Substitutions in a minibinder against an Ig-like domain-containing protein

The target is an Ig-like domain-containing protein from Cyprininae, and the sequence used may represent a single domain of it. The site considered here spans several β-strands and neighbouring loops.

Target sequence: FYAIKPVFNSLLSSSAGVFSFSELSFTVEPKDVAASHGERVILDCQAQGESPVGVRWRKNGLQLHESGRLRVLSNGSLCISSSAQSDEGFYQCLAQNRYGAVLSQRSRLTISSRILTKTCTTSPKPKEK

Starting 63-residue minibinder: EKLYGPYEIDDTIYNFEFDKNGNLLKARVVRWEDGPQVPLDPQDPEVQKIYKKFLEEYKKENQ

In silico complex, binder last:
Amino acid sequence: FYAIKPVFNSLLSSSAGVFSFSELSFTVEPKDVAASHGERVILDCQAQGESPVGVRWRKNGLQLHESGRLRVLSNGSLCISSSAQSDEGFYQCLAQNRYGAVLSQRSRLTISSRILTKTCTTSPKPKEK
Amino acid sequence: EKLYGPYEIDDTIYNFEFDKNGNLLKARVVRWEDGPQVPLDPQDPEVQKIYKKFLEEYKKENQ
Repeated sequence: FYAIKPVFNSLLSSSAGVFSFSELSFTVEPKDVAASHGERVILDCQAQGESPVGVRWRKNGLQLHESGRLRVLSNGSLCISSSAQSDEGFYQCLAQNRYGAVLSQRSRLTISSRILTKTCTTSPKPKEK
Repeated sequence: EKLYGPYEIDDTIYNFEFDKNGNLLKARVVRWEDGPQVPLDPQDPEVQKIYKKFLEEYKKENQ
């Protein structure tokens, strides 16, 4: 991480101009998830920085809005209570405080129309990835 | 005295640090493509163009 190097310097300064350690960073970023239709899906996201820290989510570059099936948990993670094929896509969480905003890596959510077992390498749709 | 503001446009987030006279002091960018947060030259004409757009919106919200 870029911010770790300045901590070891003897020229340590409390000014934020050099490395801004009160700024946002992710402690947990979302990872790729494969789920079966109807499953509950949790996409993890946790960030730290100067409070208050807000977390919101984007899907395919567009802001997600909470609904009966889509809820942002108090820790920042996204819960999809009954996943559907329409939930497939690329997700990112955005963390924001008064000093800035950061965007997580992309996480791909894939929804299978069939229950995938770990013994099978493919579903009937070989282009799942 | 320093002011701060994230600016989100499309797949890109800019983190601006500026003064009360409207001078851009520092800028960093985060892109959809999972690149690391990258410092930008605040004097770069492309950065200034984006910053001016942000500053116009900032002033409207803080009038």

All structures and outcomes are computed rather than measured, with each effect reflecting how a predicted interface is rated. Each trial makes one or more substitutions in the best binder so far, called the reference, and is compared with it.

Trial 1. E33D+G35P changes two loop residues of the starting binder, which has no reliable placement on the target and hence no contacts to assign. The variant is predicted to bind far more tightly and becomes the reference. Its P35 rests against target L103, S104 and Q105, while D33 grazes target R106. Proline may stiffen the loop and supply a packing surface that glycine lacks, but the trial does not separate the two substitutions.

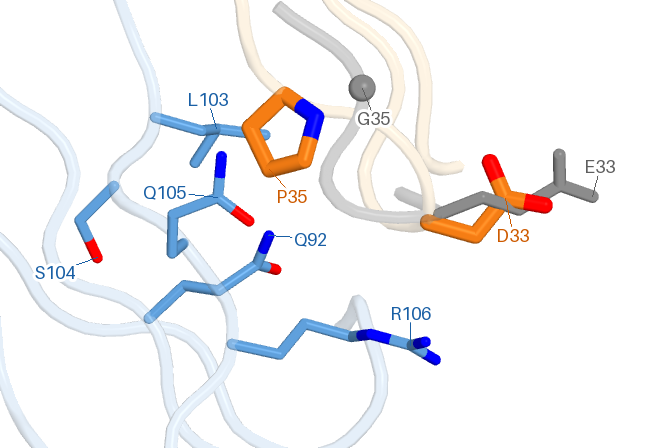
E33D+G35P with the old binder laid onto the new pose, showing old side chains in gray, new ones in orange, and target Q92, L103, S104, Q105 and R106 in blue. Each close-up shows one of several predicted models, with close polar atoms joined by dashes; the description keeps to bonds found in a majority of the models.

Trial 2. R28N+P35Q replaces an arginine in the binder's third strand, which has no consistent target contact, and the proline lying against target L103, S104 and Q105. The modelled interface deteriorates. Neither new residue holds a contact, and the binder shifts. Its I13 leaves target L103, its D11 loses a backbone hydrogen bond to target R58, its W32 moves from target N60 to R58, and its D34 gains a salt bridge with target R106. Lost proline packing is a plausible cause, although R28N may also contribute.

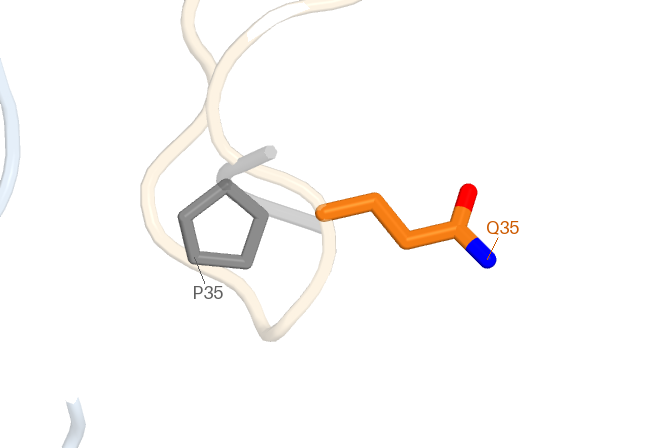
P35Q, with the old binder laid onto the new pose and no target residue close enough to draw.

Trial 3. D33S puts a neutral hydroxyl side chain in place of the loop aspartate that brushes target R106. The substitution is expected to reduce affinity, and the binder can no longer be placed reliably. Although the contact is marginal, a negative charge near that arginine may help orient the loop.

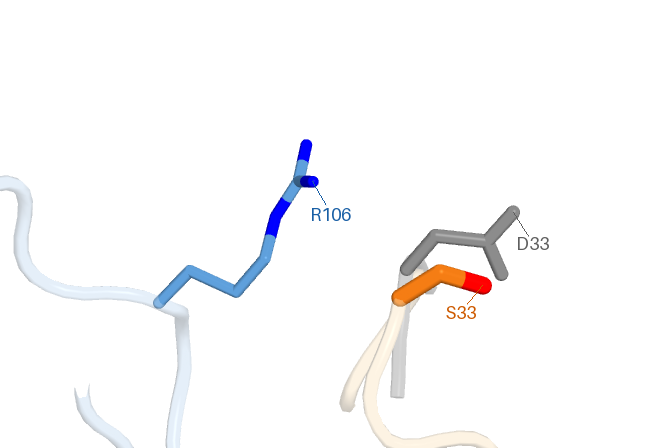
D33S laid onto the reference pose, beside target R106.

Trial 4. Y4F+P6S+P35G alters three packing residues. In the binder's first strand, Y4 meets target Y99 and P6 meets target Q96, G100 and A101, while its loop residue P35 covers target L103 to Q105. The variant underperforms by a wide margin in silico, with no dependable binding mode. Replacing both prolines probably costs rigidity and nonpolar surface, but the role of the tyrosine hydroxyl is unresolved.

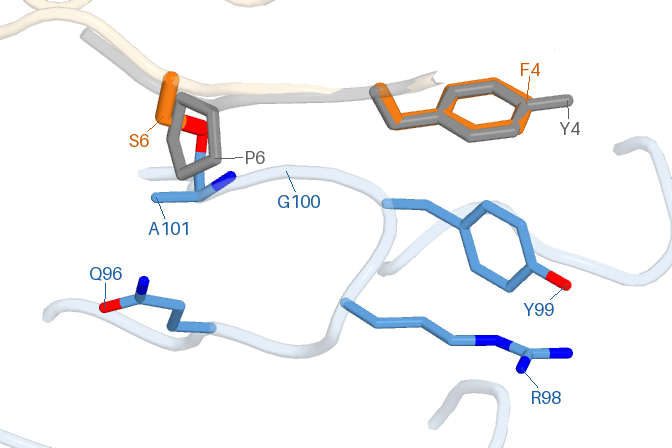
Y4F+P6S laid onto the reference pose, with target Q96, R98, Y99, G100 and A101.

Trial 5. I13Q+R31E changes the binder's second-strand isoleucine, which sits against target L94, A101 and L103, and a third-strand arginine that just reaches target L103. Predicted binding is much weaker, and the binder's position becomes uncertain. A polar amide is likely a poor match for this hydrophobic patch, though the charge reversal at binder position 31 could matter too.

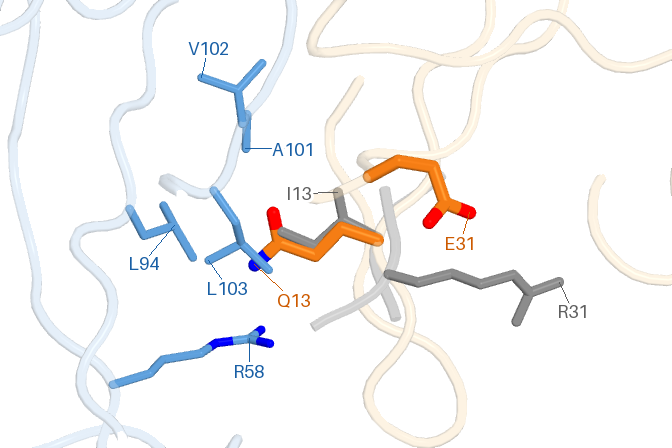
I13Q+R31E laid onto the reference pose, with target R58, L94, A101, V102 and L103.

Trial 6. P6A+E8K+P36D replaces the proline against target Q96, G100 and A101, a first-strand glutamate salt-bridged to target R56 and R58, and a loop proline that skims target Q105. A large reduction in affinity is expected, and no trustworthy complex emerges. Lysine would put positive charge beside the target's arginines, making repulsion a likely contributor alongside any effect of losing the prolines.

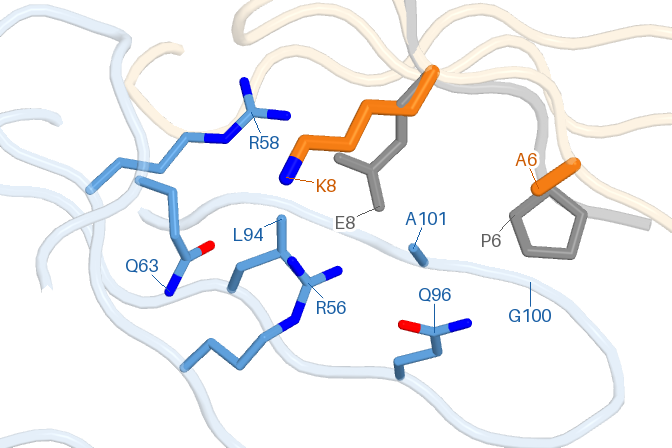
P6A+E8K laid onto the reference pose, with target residues including R56, R58, Q96, G100 and A101.

Trial 7. D10S changes a binder loop aspartate in light contact with target R58 and G61. Predicted affinity is essentially unchanged, so the reference keeps D10. The serine makes a backbone hydrogen bond to target R58. Such a bond needs no acidic side chain, and the charge at this position appears dispensable.

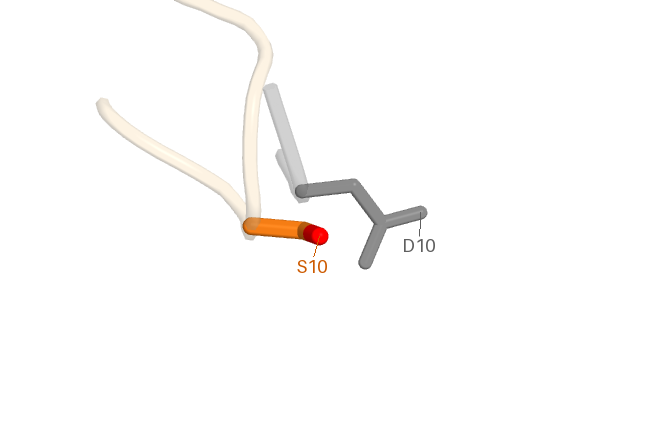
D10S, with no target residue near enough to be shown.

Trial 8. R28Y places an aromatic ring at a third-strand position that has no lasting contact with the target. The variant underperforms in silico. The tyrosine makes no lasting contact either, but the binder moves, taking its I13 off target A101 and L103 and its P35 off target L103. The effect seems indirect, and the contacts do not explain why the shift occurs.

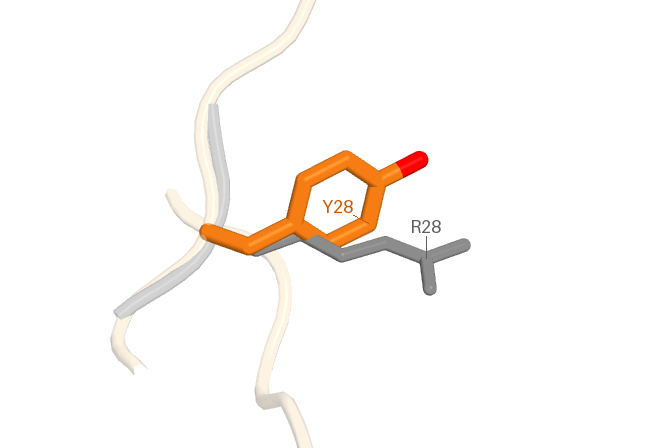
R28Y, with the old binder laid onto the new pose and no target residue within drawing range.

Trial 9. T12I+I13Y+P35G changes a second-strand threonine that grazes target R58, the isoleucine on target L94, A101 and L103, and the proline on target L103 to Q105. The modelled interface deteriorates sharply, leaving no well-defined pose. Tyrosine may be too bulky for the isoleucine's place and glycine may loosen the loop, but no substitution can be singled out.

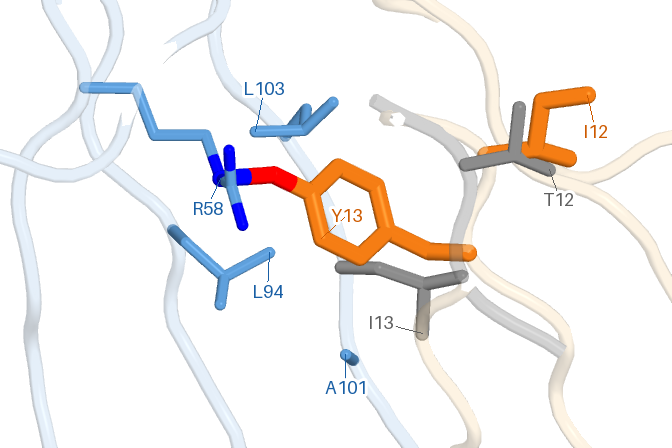
T12I+I13Y with target R58, L94, A101 and L103.

Trial 10. V30W enlarges a third-strand valine that leans on target L103. The variant is predicted to bind far more weakly and has no credible docked position. Since this is the only substitution, a reasonable inference is that the indole ring needs more room than exists between the binder's strand and the target.

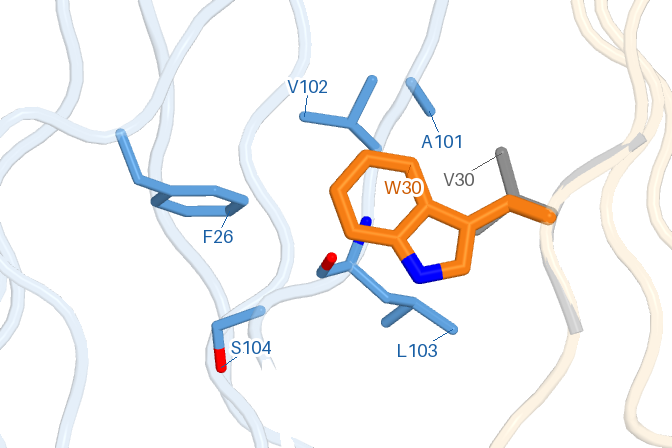
V30W laid onto the reference pose, with target F26, A101, V102, L103 and S104.

Trial 11. E8R+N15T replaces the glutamate paired with target R56 and R58, along with a second-strand asparagine that contacts target G100 and hydrogen-bonds to the backbone of target A101. The pair is expected to reduce affinity greatly, and the binding mode is unresolved. As in trial 6, a positive side chain would face the target's arginines. Threonine may also be too short to keep the asparagine's hydrogen bond.

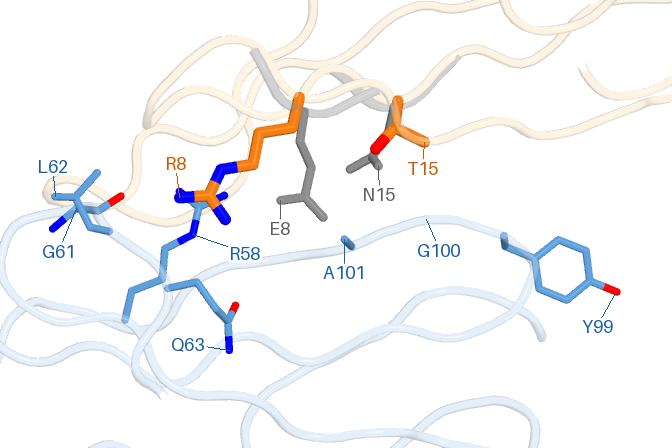
E8R+N15T laid onto the reference pose, with target residues including R58, Y99, G100 and A101.

Trial 12. V30A trims the valine against target L103 to a methyl side chain. The modelled interface improves, and the variant becomes the reference. The alanine only brushes target L103, and the binder resettles. Its D11 trades a backbone hydrogen bond for a salt bridge with target R58, its W32 leaves target N60 to lie against R58 and L94, and its I13 loses target A101. The smaller residue probably allows a seating that suits these other side chains.

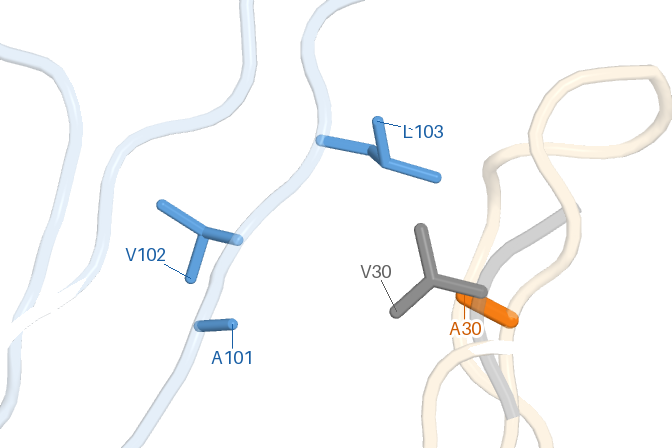
V30A with target A101, V102 and L103.

Trial 13. N15D+A30P+R31V changes the asparagine bonded to the backbone of target A101 and two third-strand residues that lightly touch target L103. The variant strongly underperforms the new reference in silico and cannot be positioned with confidence. Aspartate lacks asparagine's hydrogen-bond donor, and proline tends to disrupt strands. Either could account for the result, and R31V cannot be excluded.

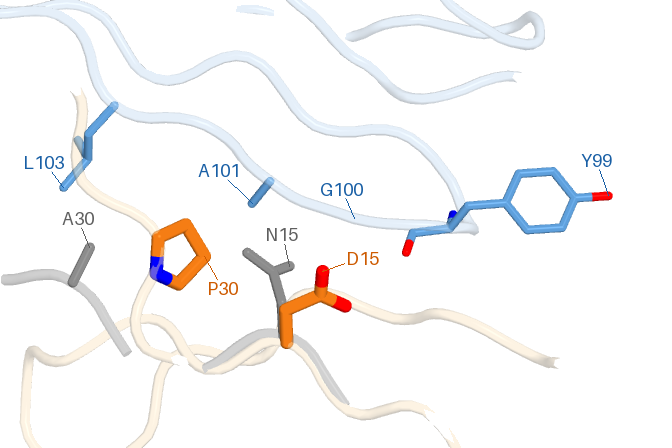
N15D+A30P laid onto the reference pose, with target Y99, G100, A101 and L103.

Trial 14. I13S puts a small polar residue in place of the isoleucine lying on target L94 and L103. Much weaker binding is predicted. The serine retains only target L103, and as the binder shifts, its W32 loses target L94 and L103 and its D11 loses the salt bridge to target R58. Binder A30 now presses on target L103 and binder Q37 hydrogen-bonds to the backbone of target A101, without making up the loss. The isoleucine appears both to cover the leucines and to hold nearby contacts in register.

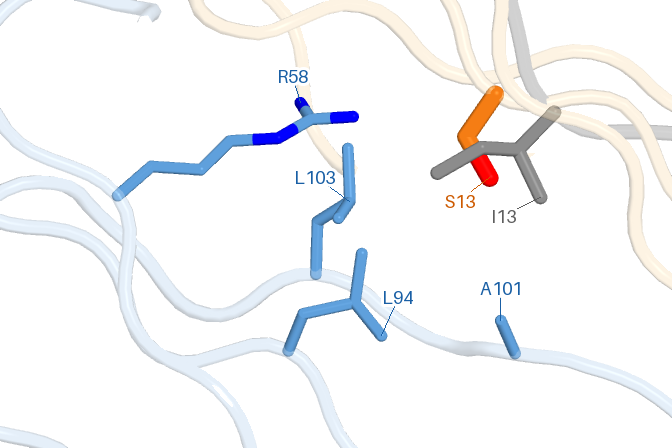
I13S with target R58, L94, A101 and L103.

Trial 15. E1Q+G22Y+P36A changes three binder loop residues, of which only P36 has even a slight contact, with target Q105. The combination is expected to enhance affinity, and all three substitutions pass into the reference. The pose shifts, yet none of the new residues engages the target consistently. The contacts neither explain the gain nor show which substitution provides it.

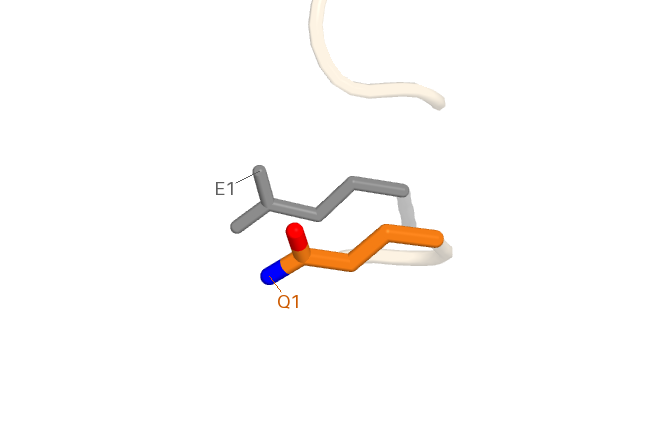
E1Q, with no target residue close enough to draw.

Trial 16. A30V restores valine where the binder's alanine just reaches target L103. The modelled interface deteriorates greatly. Valine makes fuller contact with that leucine, but the binder shifts and its P6 loses target A101. Together with trials 10 and 12, this suggests that bulk at binder position 30 disturbs the wider fit even when it adds local packing.

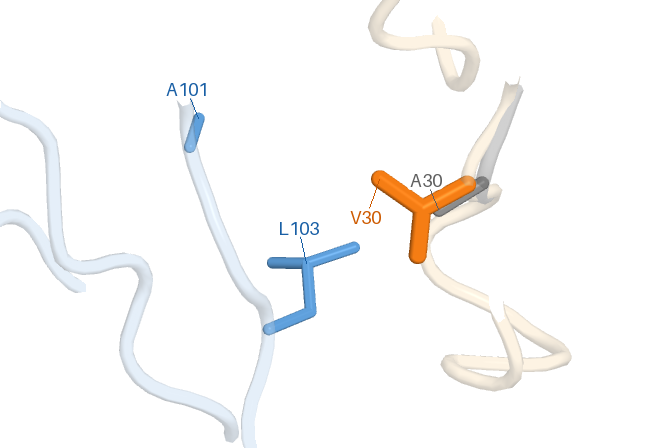
A30V, with the old binder laid onto the new pose, beside target A101 and L103.

Trial 17. A36K+E56K introduces lysines into a binder loop and its helix, at positions with no persistent target contact. The variant performs about the same in silico and is not carried forward. The pose shifts, but neither lysine finds a regular partner on the target, which probably explains why the added positive charge is tolerated.

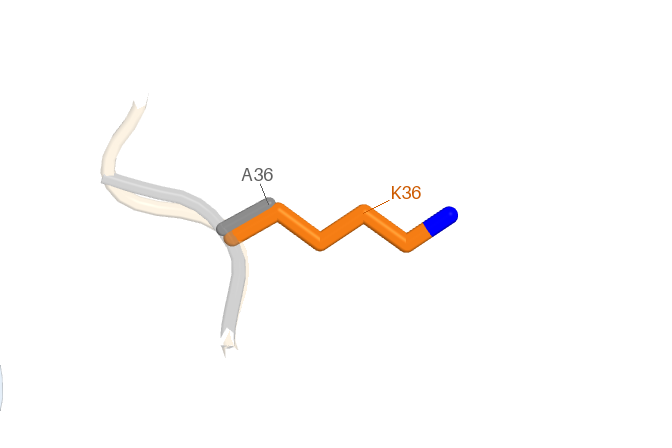
A36K, with no target residue near enough to be shown.

Trial 18. E8L+D11S+R31A replaces the glutamate salt-bridged to target R56 and R58, the loop aspartate salt-bridged to target R58, and the arginine that skims target L103. The variant is predicted to bind much more weakly, with no reliable placement. Losing the acidic partners of the target's arginines is the likeliest reason, though the individual effects, including that of R31A, are not separated.

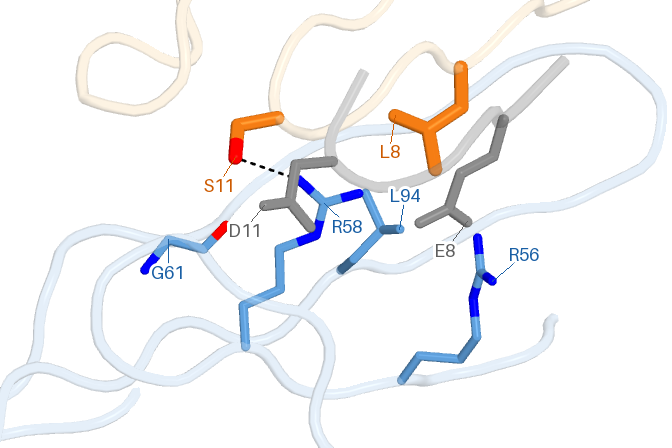
E8L+D11S with target R56, R58, G61 and L94.

The best design overall is the one from trial 15, which carries E1Q+G22Y+V30A+E33D+G35P+P36A. It has a confidently predicted interface and far outperforms the starting binder in silico.

Final sequence: QKLYGPYEIDDTIYNFEFDKNYNLLKARVARWDDPAQVPLDPQDPEVQKIYKKFLEEYKKENQ

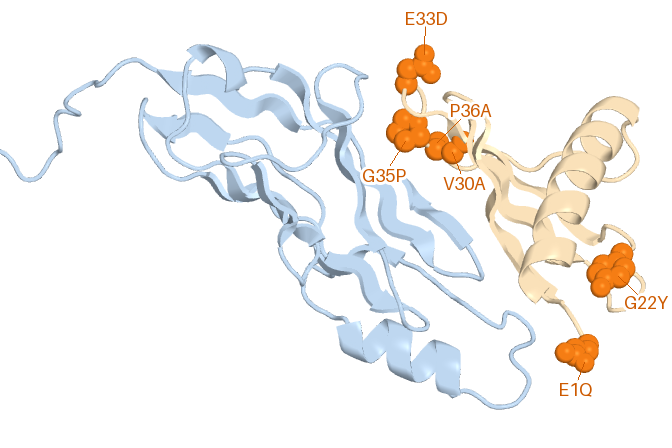
The whole final complex, with the target in pale blue, the binder in pale orange and the side chains that differ from the start as orange spheres.

The predictions favor a binder that covers target L94 and L103 with nonpolar side chains and offers acidic ones to target R56 and R58. Binder I13 lies on both leucines, and its replacement by serine alone is very costly. Binder W32, never varied here, spreads its ring over target R58, Q92, C93, L94 and L103 and makes a backbone hydrogen bond to target Q92. Binder P35 extends the packing along target L103 to Q105, while binder E8 and D11 supply the salt bridges.

Elsewhere in the modelled site, the binder's aromatic Y4 meets target F21 and Y99, its compact P6 lies on target Y99, G100 and A101, and its N15 amide bonds to the backbone of target A101. Support for these residues, as for binder E8, D11 and P35, comes from contacts and combined substitutions. Single substitutions favor a small alanine at binder position 30, aspartate over serine at 33, and arginine over tyrosine at 28, although that position has no regular target contact.

The predictions argue against polar residues at binder position 13, valine or larger side chains at 30, removal or reversal of the negative charge facing the target's arginines, and replacement of the packing prolines. They tolerate serine at binder position 10 and lysines introduced together at 36 and 56.